# Fitting a nanobody to a charged and hydrophobic patch on glyoxalase

The site on this glyoxalase from Betaproteobacteria poses a problem of mixed chemistry. Carboxylates lie close to aromatic rings, small alanines and a proline, so a binder has to cover nonpolar surface without stripping water from charges it cannot pair. The binder here is a nanobody of 122 residues. All structures and binding effects are computed, not measured, and may be mistaken.

Target sequence: MLKNIDSVVFFVADIDAAAHWYADIFSATVQYENPKYAYIKTASVTVGFHPIDAKSSGGVGGTTVYWRVDDVSAVMDALIERGAQRQRGPYVTDLDETTAIVIDPFGCTLGLIS

Starting nanobody: QVQLQESGGGLVQAGGSLRLSCAAAGRTSSISTMGWFRQAPGKEREFVGTMLWVNGRAYYADSVKGRFIISRDNAKNTVYLQMNSLKPEDTAVYYCAAGVLENGGAIQKKYWGQGTQVTVSS

In silico complex, binder last:
Amino acid sequence: MLKNIDSVVFFVADIDAAAHWYADIFSATVQYENPKYAYIKTASVTVGFHPIDAKSSGGVGGTTVYWRVDDVSAVMDALIERGAQRQRGPYVTDLDETTAIVIDPFGCTLGLIS
Amino acid sequence: QVQLQESGGGLVQAGGSLRLSCAAAGRTSSISTMGWFRQAPGKEREFVGTMLWVNGRAYYADSVKGRFIISRDNAKNTVYLQMNSLKPEDTAVYYCAAGVLENGGAIQKKYWGQGTQVTVSS
């Protein structure tokens, strides 16, 4: 059976730029397993970056990773200043949670929740 | 459908400086990143640095931080690499690369230039 989330892997064309962009946000260091796999370690999970290929097109899809933040609107504004684009929200859910989604500069969605 | 042309390579003494240029032509309106990779003889191509085109923010490999500076000329769709305090280890073919957003921003593709030789003598 499934246990804990071990890692989140983004499939992007420019793995070096993506890894550095996320590393700056997390105050983390870019590491490489090999020239075609970059990653950063966060407090909870490893975030990895793999080149797109014929089996993994990357970009906007059916799955979005949501990150817990203290202030969705403030973080959204900070990410937009760093080159992301608004996709959804912010809006408040029936469970009194605020959510939003941005598209990062490499074509992937990035969810925010507080 | 982006063509990249590098220039400015050459021979330089250790401790010296050199400035590379890369001009983009074609469908340049959707460029998201422009930057530099290098490949030394017998080694794999490695990341040097890149710039996000939307805001001009640059990111660098650890081996070149503080010595190399990426800049741009938006009007000419041109990215530059100012290489200072050059070391023999910087000897390589330098390639310009561009990340281009396609399909309404949902996919990024990568385009490469032909490369320009930089040789740093001791």

Numbering runs sequentially along each chain, without an antibody scheme. In the starting model, the nanobody's T33 and K110 engage target D14, while its F47, T50 and Y59 cover the target helix bearing D16, A17, H20 and W21. Nanobody L52 and Q108 meet the target loop containing P105 and F106.

Substitutions always belong to the nanobody. Each variant is made from the reference, the best design so far, and compared with it.

## 1. T33G/L52F

T33G/L52F ranks far lower than the starting design. In CDR1, T33 hydrogen-bonds to target D14, and in CDR2, L52 rests against target P105 and F106. Glycine removes the hydroxyl, while phenylalanine may be too bulky for the leucine's place. The variant has no reliable binding pose, so neither explanation can be checked.

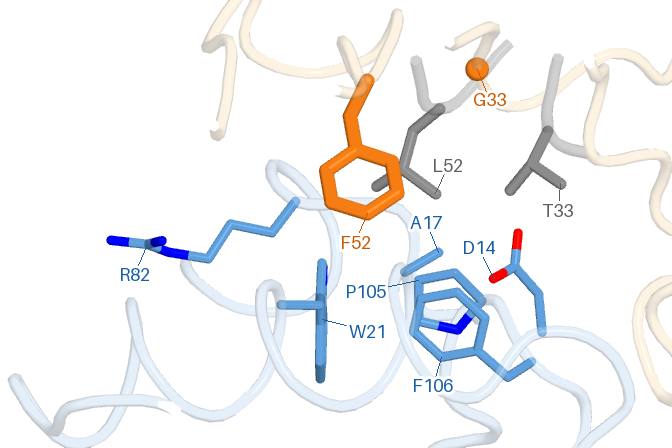
T33G/L52F near target D14, P105 and F106, with old side chains gray, new ones orange and target residues blue. Here and below, any dashes link polar atoms that lie close in one sampled model; only those that persist from model to model count as bonds in the text.

## 2. T50R/N55Y

The calculation strongly disfavors T50R/N55Y. Both positions are in CDR2, where T50 touches target A17 and N55 hydrogen-bonds to the backbone of target E81. No placement is convincing. Arginine plausibly brings charge against a nonpolar spot, and tyrosine is unlikely to reproduce the short amide's geometry.

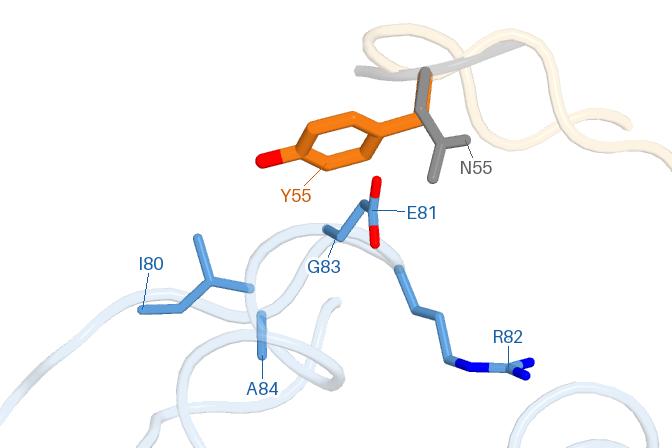
N55Y laid onto the reference pose, beside target E81, R82 and G83.

## 3. S32M/A106P

S32M/A106P comes out behind in the prediction. S32 in CDR1 only grazes target P105, and A106 in CDR3 brushes the target's G58–V60 loop and G107. Such light contacts do not explain the setback, and the new pose is uncertain. Proline could restrict the CDR3 backbone, but its effect is not isolated.

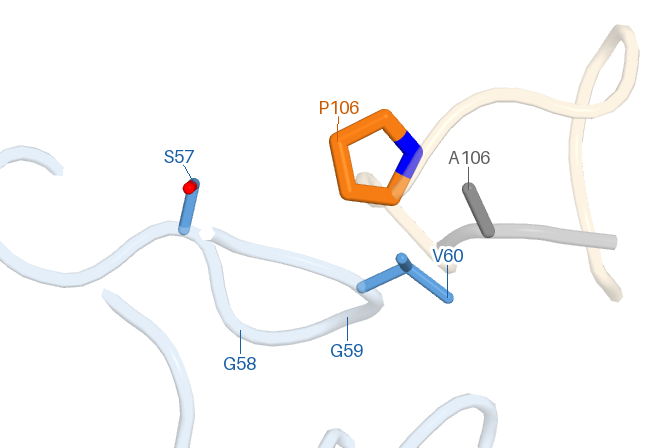
A106P overlaid on the reference pose, near target G58, G59 and V60.

## 4. R57Q/Q108L

R57Q/Q108L is predicted to weaken binding sharply. R57 in CDR2 forms a salt bridge with target D24, though it also lies near the like-charged target R82. Q108 in CDR3 contacts target A13 and F106 and hydrogen-bonds to the D14 backbone. The substitutions remove the chemistry for both the bridge and the hydrogen bond, and the model finds no dependable arrangement.

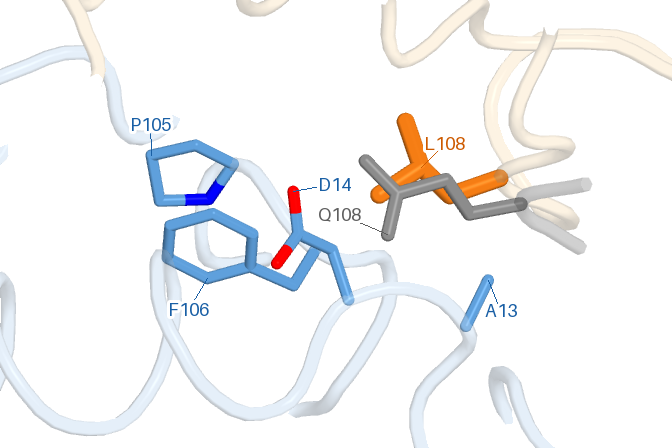
Q108L among target A13, D14, P105 and F106.

## 5. Y59N/G105N

With Y59N/G105N, the design falls far behind in the prediction. The ring of Y59 in CDR2 lies against target H20 and W21, a surface that asparagine is too small to cover. G105 in CDR3 just reaches target G107, and a side chain there might disturb the loop. With the pose unresolved, both reasons remain inferences.

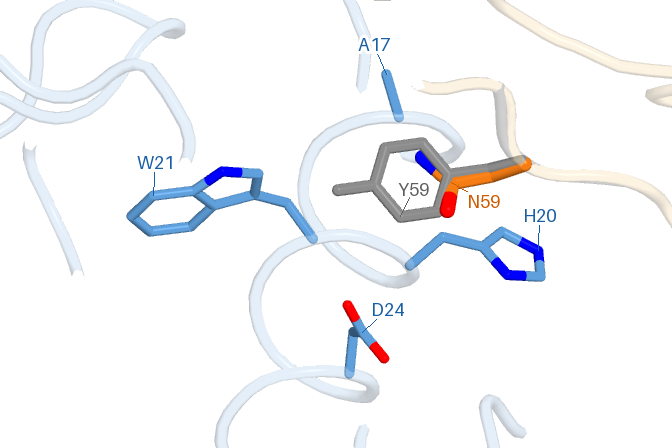
Y59N placed on the reference pose, facing target H20, W21 and D24.

## 6. T33K/Q108L

T33K/Q108L is expected to reduce affinity greatly. Lysine could in principle pair with target D14, but it may be too long for the spot where threonine makes its hydrogen bond. Leucine again lacks the amide with which Q108 binds the target backbone. No credible complex emerges.

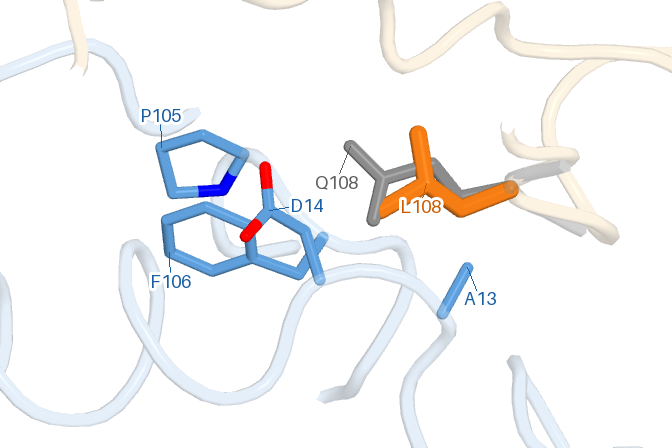
Q108L superimposed on the reference pose, near target A13, D14 and F106.

## 7. A106Y/Q108Y

A106Y/Q108Y ranks about level with the reference. Where alanine hardly touches the target, nanobody Y106 reaches target V60, Q87 and I103 and hydrogen-bonds to Q87. Y108 spreads over target A13, D14, P105 and F106, but gives up the glutamine's backbone hydrogen bond.

Elsewhere, the backbone of nanobody Y60 bonds to target H20 and K110 settles against target D14, while T33 loses its bond to D14. Gains and losses appear to cancel, and the starting design remains the reference.

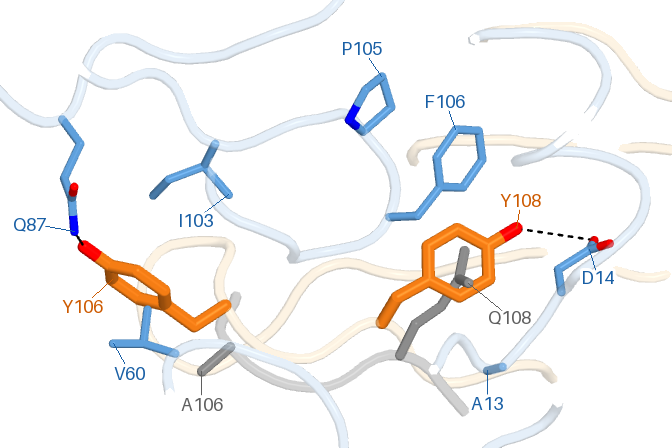
A106Y/Q108Y with target A13, D14, V60, Q87, I103 and F106.

## 8. S32G/Q108Y

S32G/Q108Y ranks much lower, with no trustworthy pose. Tyrosine at 108 is tolerated alongside A106Y, so the ring alone is an incomplete explanation. It may need that partner to offset the lost bond to the target D14 backbone, or glycine may loosen CDR1 near target P105.

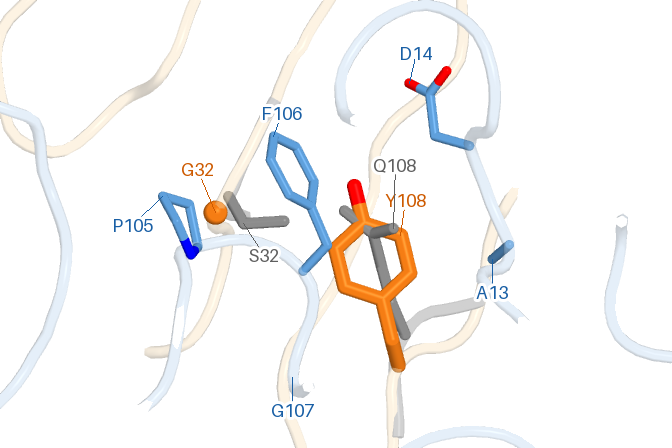
S32G/Q108Y near target A13, D14, P105 and F106.

## 9. L52E/N55W

L52E/N55W is heavily disfavored by the calculation. Glutamate replaces the leucine facing target P105 and F106, where a carboxylate would probably shed water without finding a partner. Tryptophan replaces the compact amide bonded to the target E81 backbone. The model cannot position this variant with confidence.

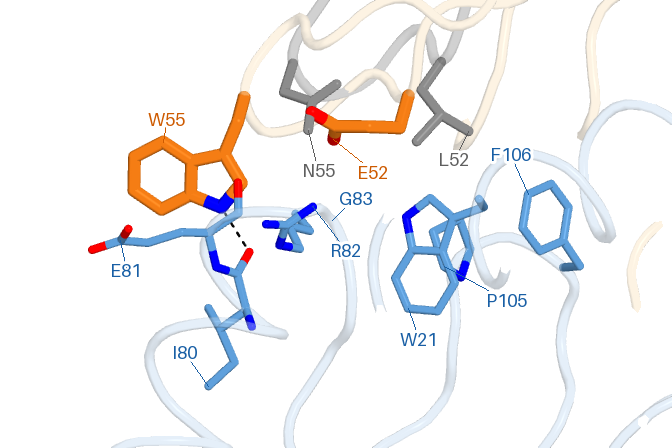
L52E/N55W beside target E81, R82, P105 and F106.

## 10. Q108V/K109M

The prediction puts Q108V/K109M far behind. K109 in CDR3 only skims target A13, whereas Q108 provides both packing and a bond to the target D14 backbone. Valine is shorter and has no polar group, making it the likelier cause, although there is no firm pose to confirm this.

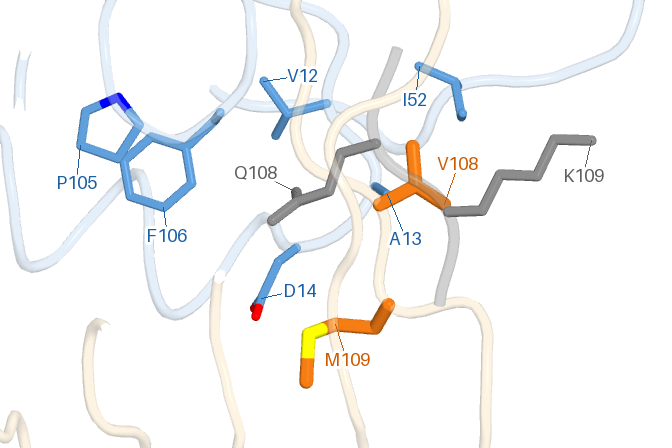
Q108V/K109M laid onto the reference pose, near target A13, D14 and F106.

## 11. R57L/Y59K

R57L/Y59K is predicted to weaken binding severely. Leucine cannot keep the salt bridge to target D24. Lysine restores a positive charge nearby, but its flexible chain is probably a poor substitute for a flat ring against target H20 and W21. The docking is left undetermined.

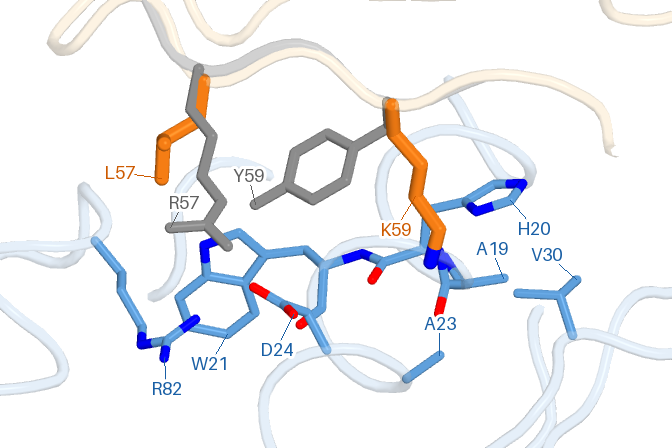
R57L/Y59K overlaid on the reference pose, with target H20, W21, D24 and R82.

## 12. S32Q/K110R

S32Q/K110R leaves the ranking essentially unchanged. Q32 touches target P105 as lightly as serine does. R110 in CDR3 keeps the lysine's salt bridge to target D14, lies against that residue and adds a hydrogen bond to the target A13 backbone.

Nanobody R57 switches its bridge from target D24 to E81, and Q108 trades its packing against target F106 for bonds to the A13 and F106 backbones. Either basic residue seems acceptable at 110, and neither substitution is carried forward.

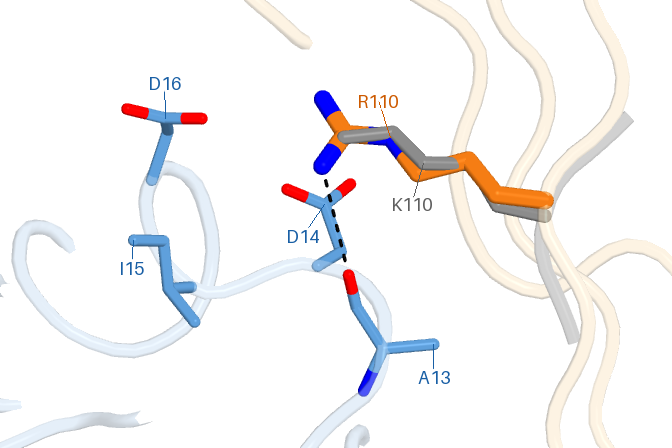
K110R beside target A13, D14 and D16.

## 13. T50G/L52E

The calculation ranks T50G/L52E far lower and gives no settled pose. Glycine removes the side chain covering target A17, and glutamate again faces target P105 and F106. Together they would be expected to leave a gap and an unpaired charge in a largely nonpolar region.

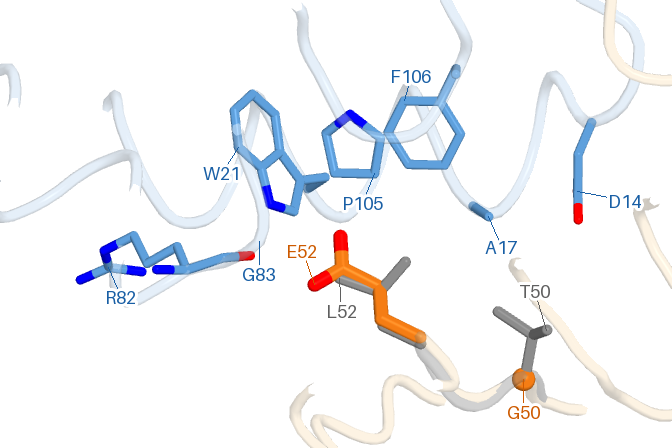
T50G/L52E placed on the reference pose, near target A17, P105 and F106.

## 14. T33K/L52T

T33K/L52T is expected to reduce affinity substantially. Lysine again replaces the short hydrogen-bond donor to target D14, and threonine offers less reach and less nonpolar surface than leucine toward target P105 and F106. Either could account for the absence of a well-defined complex.

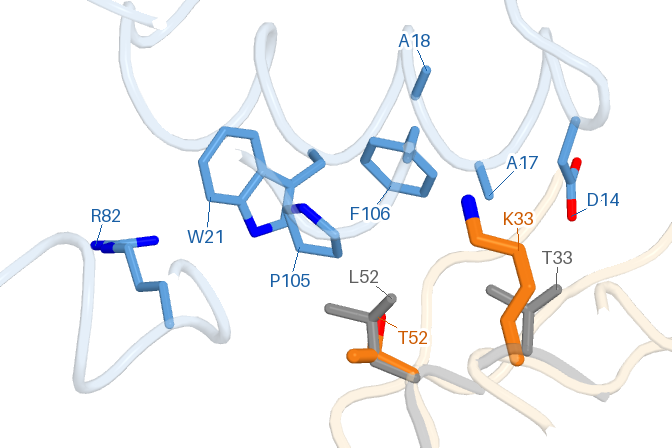
T33K/L52T superimposed on the reference pose, with target D14, P105 and F106.

## 15. T33F/K110Y

T33F/K110Y comes out far behind in the prediction. The substitutions remove the hydrogen bond and the salt bridge to the side chain of target D14. Surrounding that carboxylate with rings while withdrawing its countercharge is probably costly, though the pose is too uncertain to show it.

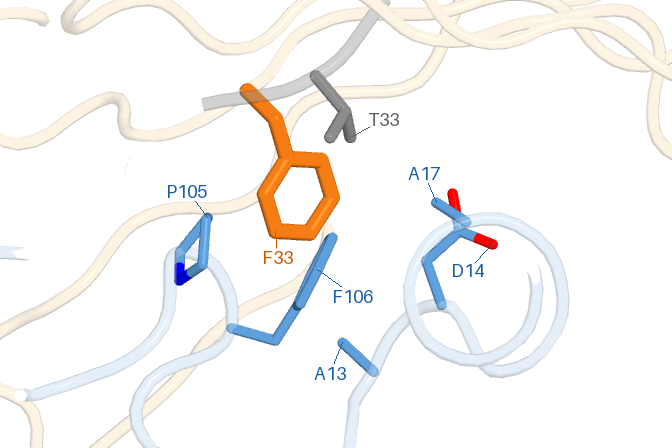
T33F near target D14, A17 and F106.

## 16. L52Y/L101I

L52Y/L101I is strongly disfavored by the calculation, again without a reliable pose. L101 in CDR3 makes only glancing contact with target P105, while L52 sits against both P105 and F106. Aromatic, acidic and small polar replacements at 52 have all fared badly, suggesting that leucine's shape suits the spot, but each comes with a second substitution.

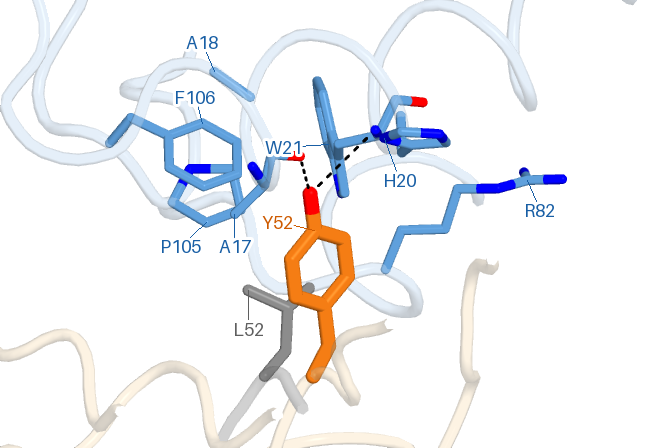
L52Y among target W21, R82, P105 and F106.

## 17. S32M/T50F

S32M/T50F is predicted to strengthen binding greatly. F50 keeps the threonine's contact with target A17 and extends to target F106, linking the helix and the loop. M32 lightly touches target G83 and Q85 as well as P105. Nanobody L101 gains contact with target G107, and Q108 bonds to the target F11 and A13 backbones while losing its packing against A13. T33 loses its bond to target D14, so that bond appears dispensable here.

A ring filling nonpolar space at 50 is an attractive explanation, and fits the poor results with arginine and glycine. S32M also appears in the lower-ranked variant 3, but neither substitution is tested alone. Both enter the new reference.

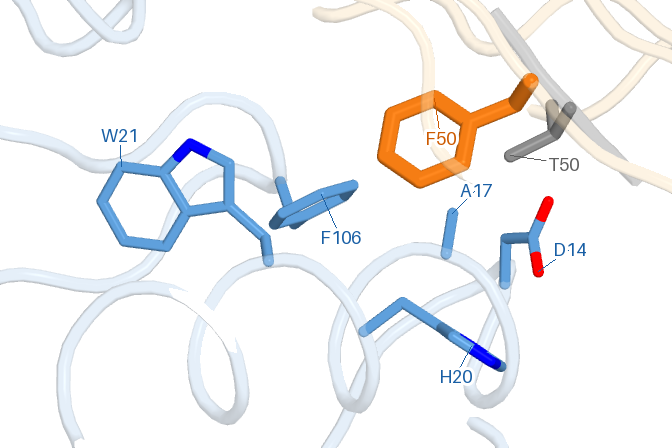
T50F with target D14, A17, H20, W21 and F106.

## 18. G56D/G99L

G56D/G99L ranks higher than the new reference. Position 56 in CDR2 has no stable target contact as either glycine or aspartate. At 99 in CDR3, glycine has none either, but leucine reaches target D14 and F106. The added packing is the more evident explanation, though an indirect effect of D56 cannot be excluded.

The backbone of nanobody G105 now hydrogen-bonds to that of target G59, and Q108 regains its packing against target A13. Lost are the bridge from R57 to target D24, the contact of L101 with target G107 and the bond from Q108 to target F11. Both substitutions are carried forward.

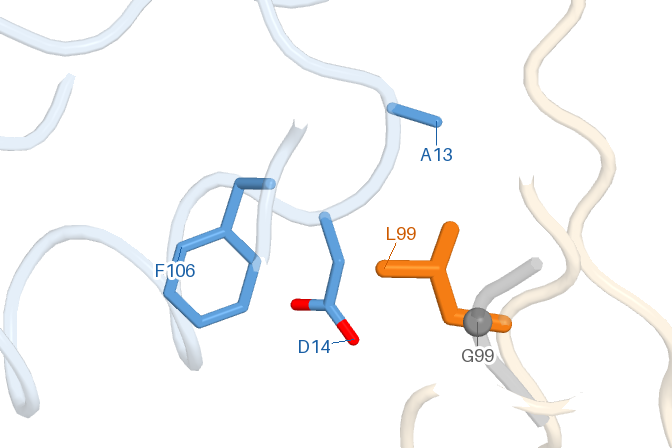
G99L beside target A13, D14 and F106.

## 19. Y59F/K110V

Y59F/K110V ranks far lower than the reference. F59 covers target H20, W21 and D24 just as tyrosine does. V110, however, touches only target A13, giving up the lysine's salt bridge and packing with D14. Nanobody L99 also loses contact with D14. R57 leaves target R82 and regains its bridge to D24, evidently without compensating.

The contacts point to the lost charge pair at D14, although a role for the tyrosine hydroxyl remains possible. The reference stands.

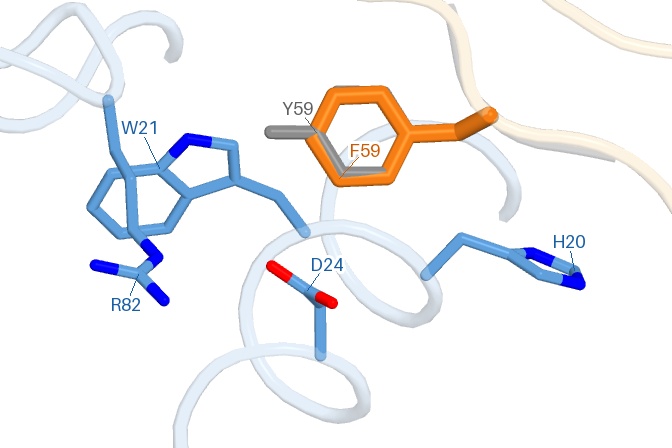
Y59F facing target H20, W21, D24 and R82.

## What this target wants from a binder

The best design is variant 18, carrying S32M/T50F/G56D/G99L. It ranks far higher than the start, and its predicted interface is confident.

Final nanobody: QVQLQESGGGLVQAGGSLRLSCAAAGRTSSIMTMGWFRQAPGKEREFVGFMLWVNDRAYYADSVKGRFIISRDNAKNTVYLQMNSLKPEDTAVYYCAALVLENGGAIQKKYWGQGTQVTVSS

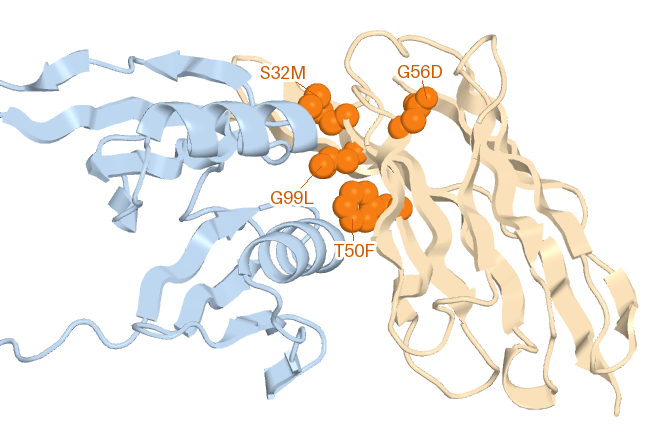
The final complex, with the target pale blue, the nanobody pale orange and the side chains that differ from the start as orange spheres.

The predictions favor nonpolar coverage of target A17, P105 and F106. An aromatic residue at nanobody position 50 spans A17 and F106, leucines at 99 and 101 also meet F106, and L52 and M32 cover P105. Along the target helix, they favor keeping a ring at 59 against H20 and W21, with framework F47 against D16 and H20. Framework F37 and E44 extend the contact to target D16 and P35, respectively.

Among polar groups, the calculation favors lysine or arginine at 110 to pair with target D14. It also supports keeping Q108, which bonds to the target A13 and F106 backbones, and N55, which bonds to the E81 backbone. The bonds from T33 to target D14 and from R57 to target D24 are absent from the final model, although every variant replacing either residue ranks far lower.

The predictions argue against removing the positive charge at 110, placing charge or glycine at 50, replacing the leucine at 52, losing the ring at 59, or putting an aliphatic side chain at 108. Since every variant carries a pair of substitutions, these preferences are inferences from combinations, and whether any design really binds is unknown.